Researcher: The site on our target, a CENP-V/GFA domain-containing protein from Pseudomonadota, mixes oily, polar and charged groups across strands, loops and a little helix. How can a minibinder make up for the water it displaces there?

The target sequence is MCETERAKGFVRPVRDGYVHVGAPGAKFPLRELTPEEHERYDRFGYVKFEAYPDGAGMFWTQDRLDKIGKGCGTRTLMPQAIAETYARKPDYYGSTFCCGCGKYLPVGSYGEFVWDGTAERVGT

The starting binder is SARELIRRLLREKAGIDLEFIIHGLGETPDGEYSVLVFFPDDAPPPEEAPSFRLKVTRAEFDRIVELLRAAQ

Predicted structure:
């Protein structure tokens, strides 16, 4: 990032193109539920457990697993003022519009968009 | 300007002659090109209002992108 961009308050490059790639996958290994977990949690739709290195974790529903990578693939270009806002404060917005889906969808580390040509999540 | 081109396309392709805000431009994997606009009269803020999607040709899309980027 050049000195001129820093003077405008940008902490990221100004980018206007993003792609609807769908929800991110698990960051840590998913394991099968134990028999006890199946008995206790099956009626809530939990089917896998994401085990974190620190011994904690998160249950995953089949619905969430089915949405991994299920973006429509549309590339959208946002207005310049919005692109500059992301560059100044990446977490300012909670959602952005997908031109293919015709609706607002989440941004951020669990969001459904990456910047065009990258794996970087919009809003991070 | 990109706004004047989009105004003409809205009139020619959709019969719409309303003031608008350019919400975004889109390209699907199948090669469909569109311009999203929002009609602000009596409408809620952009993230709450439904966007009107105008299908355009690739040439029209590329010209709009060119004009928008030239105005920066």
């Amino acid at each position: 990032m050049c000195e001129t961009e820093r003077a405008k308050g940008f902490v990221r490059p100004v980018r206007d193109g993003y792609v609807h790639v769908g929800a991110p996958g698990a960051k840590f290994p998913l394991r099968e539920l134990t028999p006890e977990e199946h008995e206790r949690y099956d009626r809530f739709g939990y089917v896998k457990f994401e085990a974190y290195p620190d011994g904690a974790g998160m249950f995953w529903t089949q619905d969430r697993l089915d949405k991994i990578g299920k973006g429509c693939g549309t590339r959208t270009l946002m207005p310049q003022a919005i692109a500059e806002t992301y560059a100044r404060k990446p977490d300012y917005y909670g959602s952005t519009f997908c031109c293919g889906c015709g609706k607002y969808l989440p941004v951020g580390s669990y969001g459904e968009f990456v910047w065009d040509g990258t794996a970087e999540r919009v809003g991070t | 300007s990109a706004r004047e081109l989009i105004r003409r396309l809205l009139r020619e392709k959709a019969g719409i002659d309303l003031e608008f805000i350019i919400h975004g431009l889109g390209e699907t994997p199948d090669g469909e090109y569109s311009v999203l606009v929002f009609f602000p009269d009596d409408a809620p803020p952009p993230e709450e209002a439904p966007s009107f999607r105008l299908k355009v040709t690739r040439a029209e899309f590329d010209r709009i992108v060119e004009l928008l980027r030239a105005a920066q």

Modeller: We can compare each edit with the parent sequence, the best design so far. All structures and outcomes here are computed, not measured.

Researcher: The first step is L25F+L36A, on the binder's first and second strands. The starting design has no reliable pose, so the old contacts are unknown. How does this change affinity?

Modeller: It probably leaves it about unchanged, and the parent stays. Enlarging one leucine and shrinking the other still gives no settled pose.

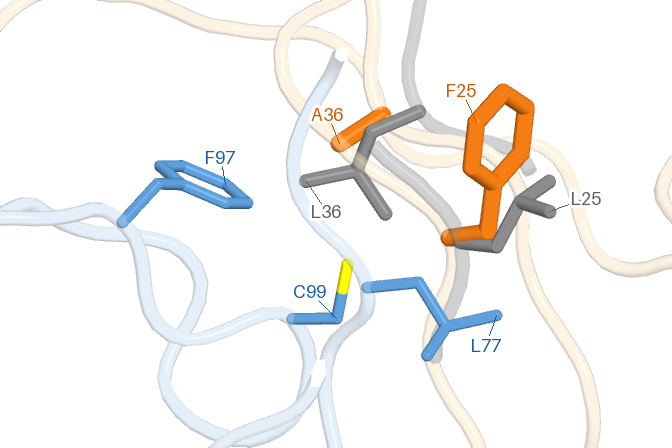
L25F+L36A near target Leu77, Phe97 and Cys99, with old side chains gray, new ones orange and target residues blue. Here and below, any dashes link polar atoms that lie close in one sampled model; only those that persist from model to model count as bonds in the text.

Researcher: Should G24E, which puts an acid on the first strand, go into affinity maturation?

Modeller: No, it is predicted to undermine binding. An acid is costly to bury, but without a trustworthy pose that explanation is a guess.

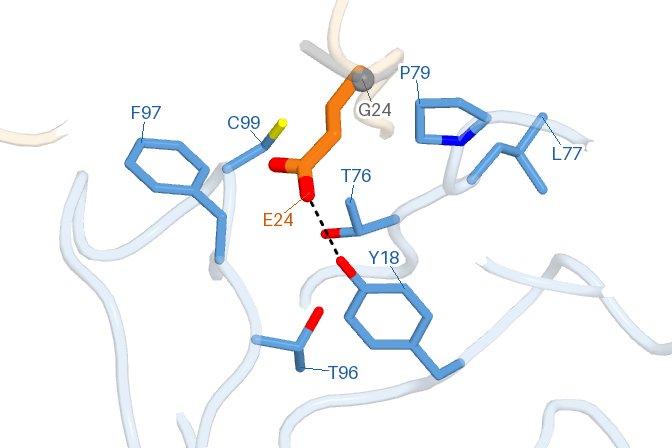
G24E with target Thr76, Leu77, Pro79 and Phe97.

Researcher: True or false: L25S, a small polar replacement on that strand, strengthens binding.

Modeller: False, predicted binding weakens. Losing oily surface may matter, though the placement remains too uncertain to say.

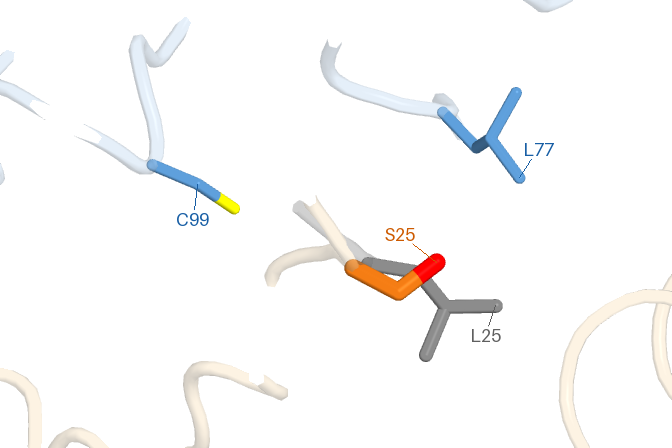
L25S with target Leu77 and Cys99.

Researcher: H23W+E27H+P29Y puts rings at two first-strand positions and in the following loop. What happens to predicted affinity?

Modeller: It falls. No dependable pose emerges, and the three edits cannot be separated.

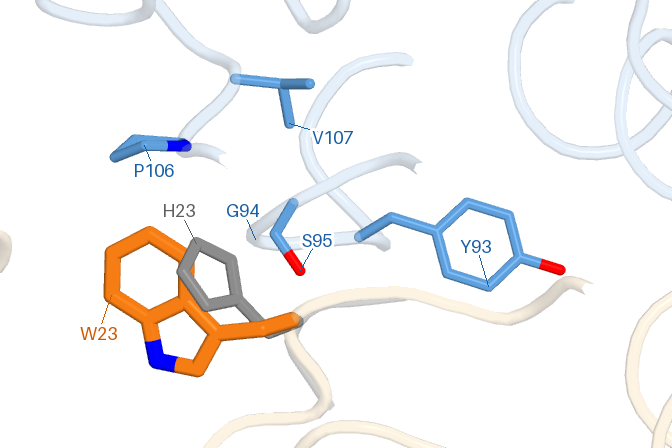
H23W near target Tyr93, Pro106 and Val107, with the old binder laid onto the new pose.

Researcher: E27M+R69Q removes charges from the binder's first strand and second helix. Does it bind more or less avidly than the parent?

Modeller: Less avidly, by prediction. The pose is still unresolved, so neither charge can be assigned a partner.

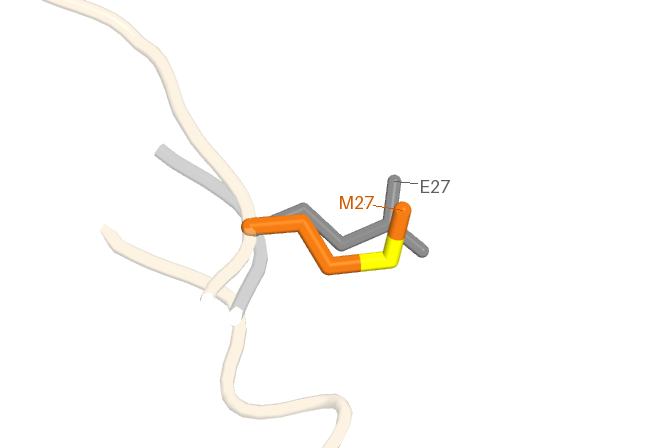
E27M, with the old binder laid onto the new pose and no target residue close enough to draw.

Researcher: Does L25K+L36V+E47G, changing both strand leucines and a loop glutamate, reduce affinity?

Modeller: Yes, it is expected to. Again there are no credible contacts to explain why, and we keep the starting sequence.

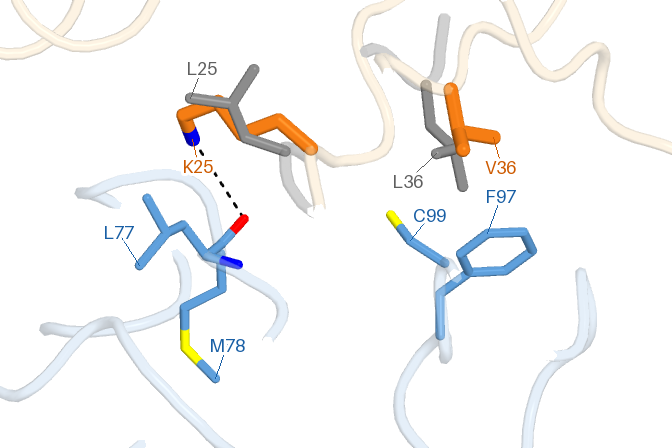
L25K+L36V with target Leu77, Met78, Phe97 and Cys99.

Researcher: How does F61H, a more polar ring in the binder's second helix, change affinity?

Modeller: It probably raises it, and this becomes the parent sequence. His61 has no consistent contact with the target, so contacts do not explain the gain.

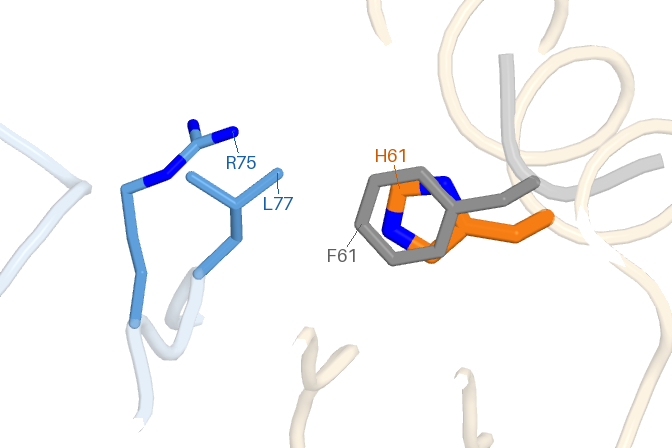
F61H with target Arg75 and Leu77.

Researcher: In this parent, binder Gly24 only grazes target Leu77 and Pro79, while Glu47 has no lasting contact. Should G24F+E47P go forward?

Modeller: Yes, predicted binding improves greatly, and both edits join the parent. Phe24 nestles against target Thr76, Met78, Pro79 and Phe97. Binder Phe38 gains packing on target Phe97 and Tyr104, while binder His23 loses its hydrogen bond to that tyrosine. Pro47 has no steady contact. The new ring plausibly fills a largely hydrophobic space that glycine leaves empty, though the two edits are not tested apart.

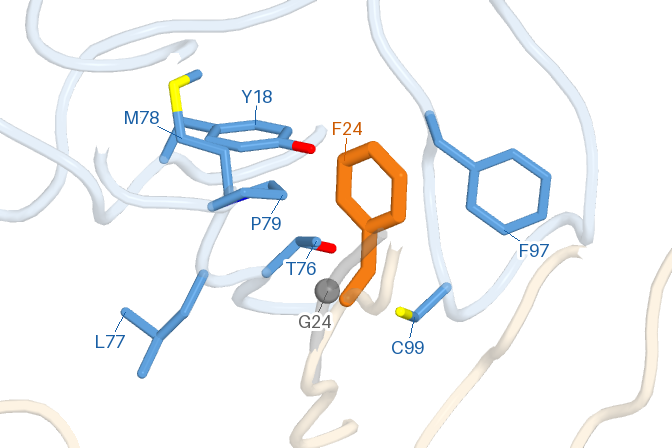
G24F with target Thr76, Met78, Pro79 and Phe97.

Researcher: Binder Thr28, at the end of the first strand, just brushes target Thr74. True or false: T28Q strengthens binding.

Modeller: False, predicted binding is much weaker. Gln28 rests against Thr74, but the pose shifts. The longer side chain may be hard to accommodate without disturbing other contacts.

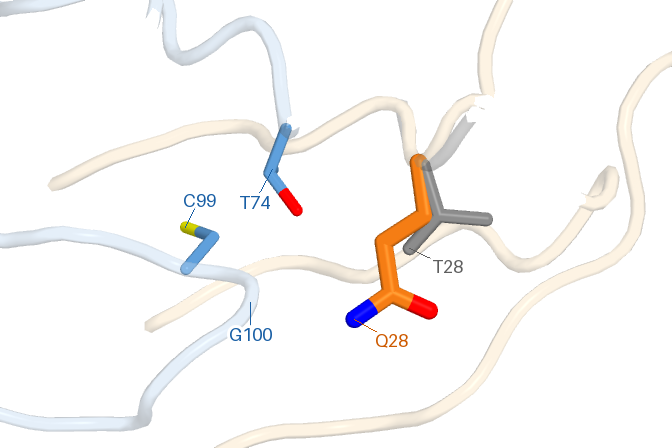
T28Q with target Thr74, Cys99 and Gly100.

Researcher: Binder Leu25 lies against target Leu77, and their backbones share a hydrogen bond. Phe24 sits in its hydrophobic patch. What does F24H+L25S do to predicted affinity?

Modeller: It falls sharply, and the pose becomes unreliable. Making both neighbours polar probably removes a hydrophobic anchor. L25S alone also fared worse in the starting design, so His24 need not be solely responsible.

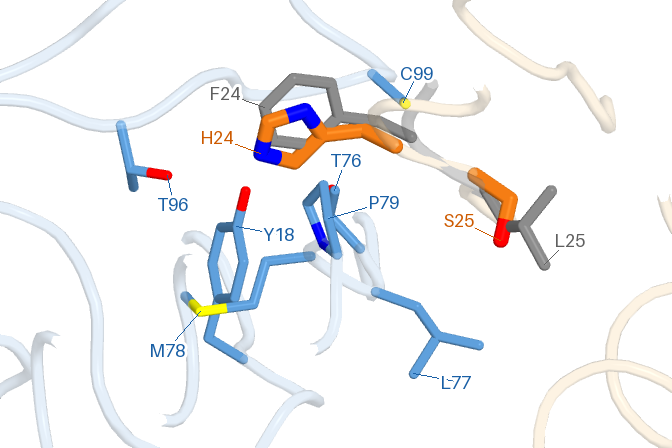
F24H+L25S with target Thr76, Leu77, Met78 and Pro79.

Researcher: T28M puts a flexible, oily side chain where the threonine skims target Thr74. More avid or less?

Modeller: Less, in the prediction, though the drop is smaller than with glutamine. Met28 packs against target Thr74 and Gly100. Both longer residues add contact yet fare worse, which suggests that extra reach here is unhelpful.

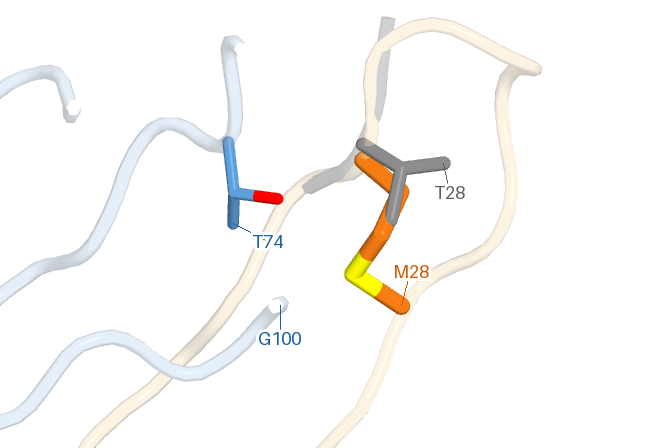
T28M with target Thr74 and Gly100.

Researcher: Binder Phe24 and Leu36 both touch target Phe97. Does F24I+L36F reduce affinity?

Modeller: Yes, by a large predicted margin. Ile24 meets target Pro79, Phe97 and Cys99 but lacks the ring's contacts with Thr76 and Met78. Phe36 reaches target Phe97, Cys99 and Gly102, and binder Phe38 comes away from Tyr104. Shape may matter as much as oiliness, although either edit could be responsible.

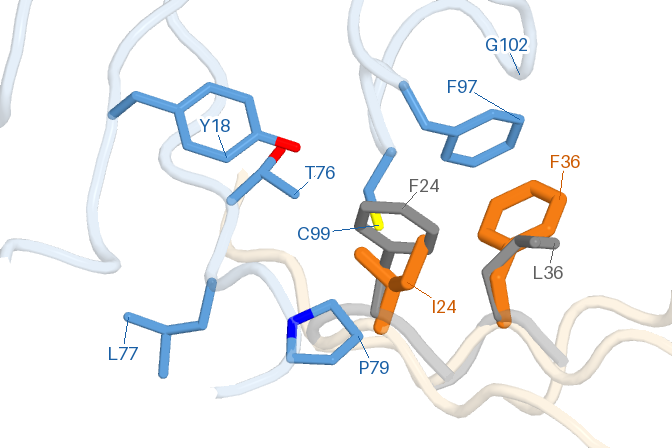
F24I+L36F with target Thr76, Pro79, Phe97, Cys99 and Gly102.

Researcher: Binder His23 makes glancing contact with target Leu77 and Pro79, while loop residues Pro45 and Ser51 have no regular partner. How does H23F+P45N+S51P change affinity?

Modeller: It probably raises it, and all three edits enter the parent. Pro51 settles onto target Phe97, and binder Leu36 gains contact with target Cys99. Phe23 only brushes Pro79, and Asn45 has no steady contact. Proline against an aromatic ring is a plausible benefit, but no variant isolates it.

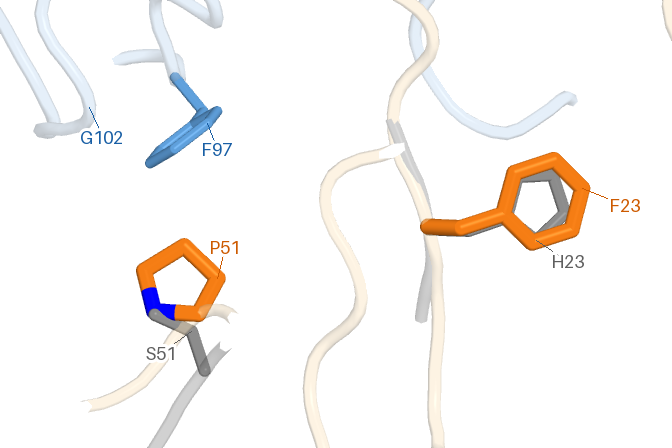
H23F+S51P with target Phe97 and Gly102.

Researcher: Binder Glu27 forms a salt bridge and a backbone hydrogen bond with target Arg75, and Thr28 still grazes Thr74. Should E27M+T28M go forward?

Modeller: It is optional. Predicted binding is about the same, so the parent stays. Met27 keeps the backbone bond and lies along Arg75, perhaps making up for the salt bridge. Met28 lightly touches target Thr74, Cys99 and Gly100, and binder Ile22 loses its packing on Pro79. Methionine at 28 is tolerated in this setting, so its earlier penalty may depend on context.

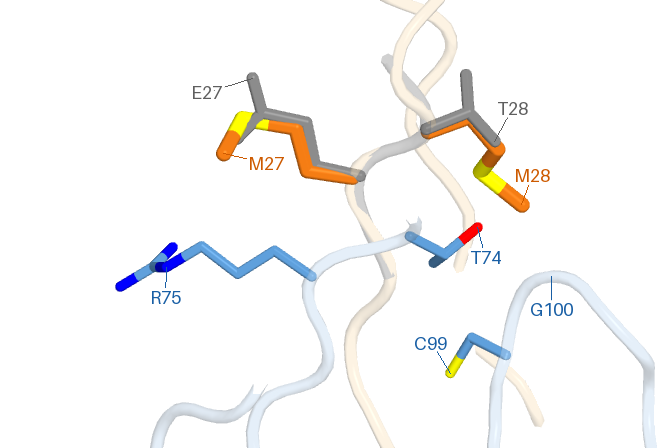
E27M+T28M with target Thr74, Arg75, Cys99 and Gly100.

Researcher: On the binder's second strand, Leu36 contacts target Phe97 and Cys99, and Phe38 contacts Phe97 and Tyr104. True or false: L36F+F38I strengthens binding.

Modeller: False, predicted binding is essentially unchanged, and the parent stays. Phe36 adds target Gly102, while Ile38 hardly reaches Tyr104. Binder Arg53 loses a hydrogen bond to the target's Cys99 backbone, and binder Gln72 loses packing on target Gln80. Gains and losses may cancel. That Phe36 is acceptable here hints that Ile24 caused the earlier drop, though the backgrounds differ.

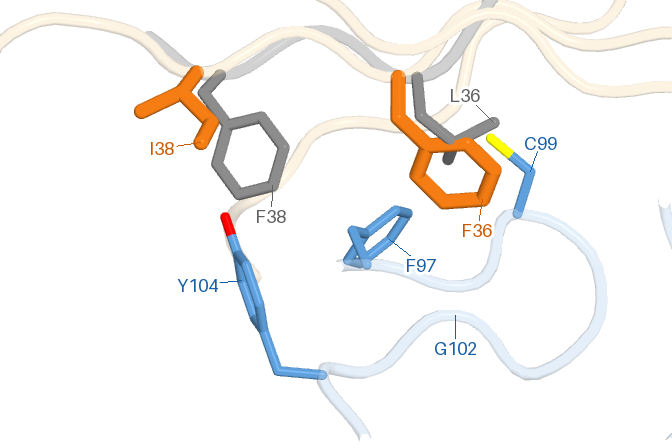
L36F+F38I with target Phe97, Cys99, Gly102 and Tyr104.

Researcher: Binder Gly26, in the first strand, lightly touches target Thr74, Arg75 and Cys99. What does G26W do to predicted affinity?

Modeller: It falls steeply, and no convincing pose remains. Gly26 lies between two residues that hydrogen-bond to the target's backbone, so an indole probably prevents the strands from approaching.

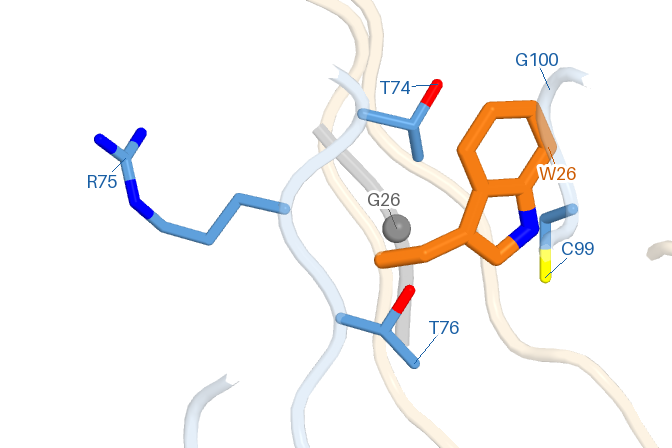
G26W with target Thr74, Arg75, Thr76 and Cys99.

Researcher: Which design comes out best overall?

Modeller: The one carrying H23F+G24F+P45N+E47P+S51P+F61H. Its predicted binding is far better than the start's, and its interface is confidently modelled.

Its sequence is SARELIRRLLREKAGIDLEFIIFFLGETPDGEYSVLVFFPDDAPNPPEAPPFRLKVTRAEHDRIVELLRAAQ

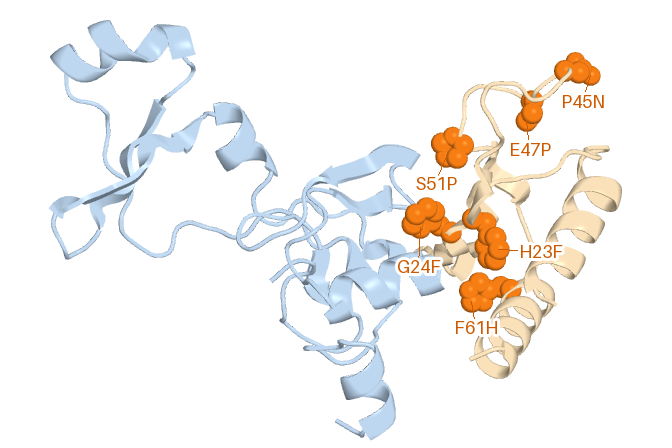
The final complex, with the target pale blue, the binder pale orange and side chains that differ from the start as orange spheres.

Researcher: What does this target want from a binder?

Modeller: The predictions favor a strand paired with the target's own, through backbone bonds from binder Leu25 to Leu77 and from Glu27 to Arg75. They favor phenylalanine at binder position 24, against target Thr76, Met78, Pro79 and Phe97, with an oily side chain at 25 and glycine at 26. Binder Leu36, Phe38 and Pro51 complete a hydrophobic cluster around target Phe97, and swapping the ring from 38 to 36 appears tolerable.

At the margins, binder Ile22 and Pro29 rest on target Pro79 and Gly73. Binder Arg53 bonds to the target's Cys99 backbone, Arg69 pairs with target Asp16, and Gln72 bonds to target Gln80, though none is tested alone. The salt bridge from Glu27 appears replaceable.

The predictions argue against polar residues at binder positions 24 and 25, a bulky side chain at 26, and lengthening 28 on its own.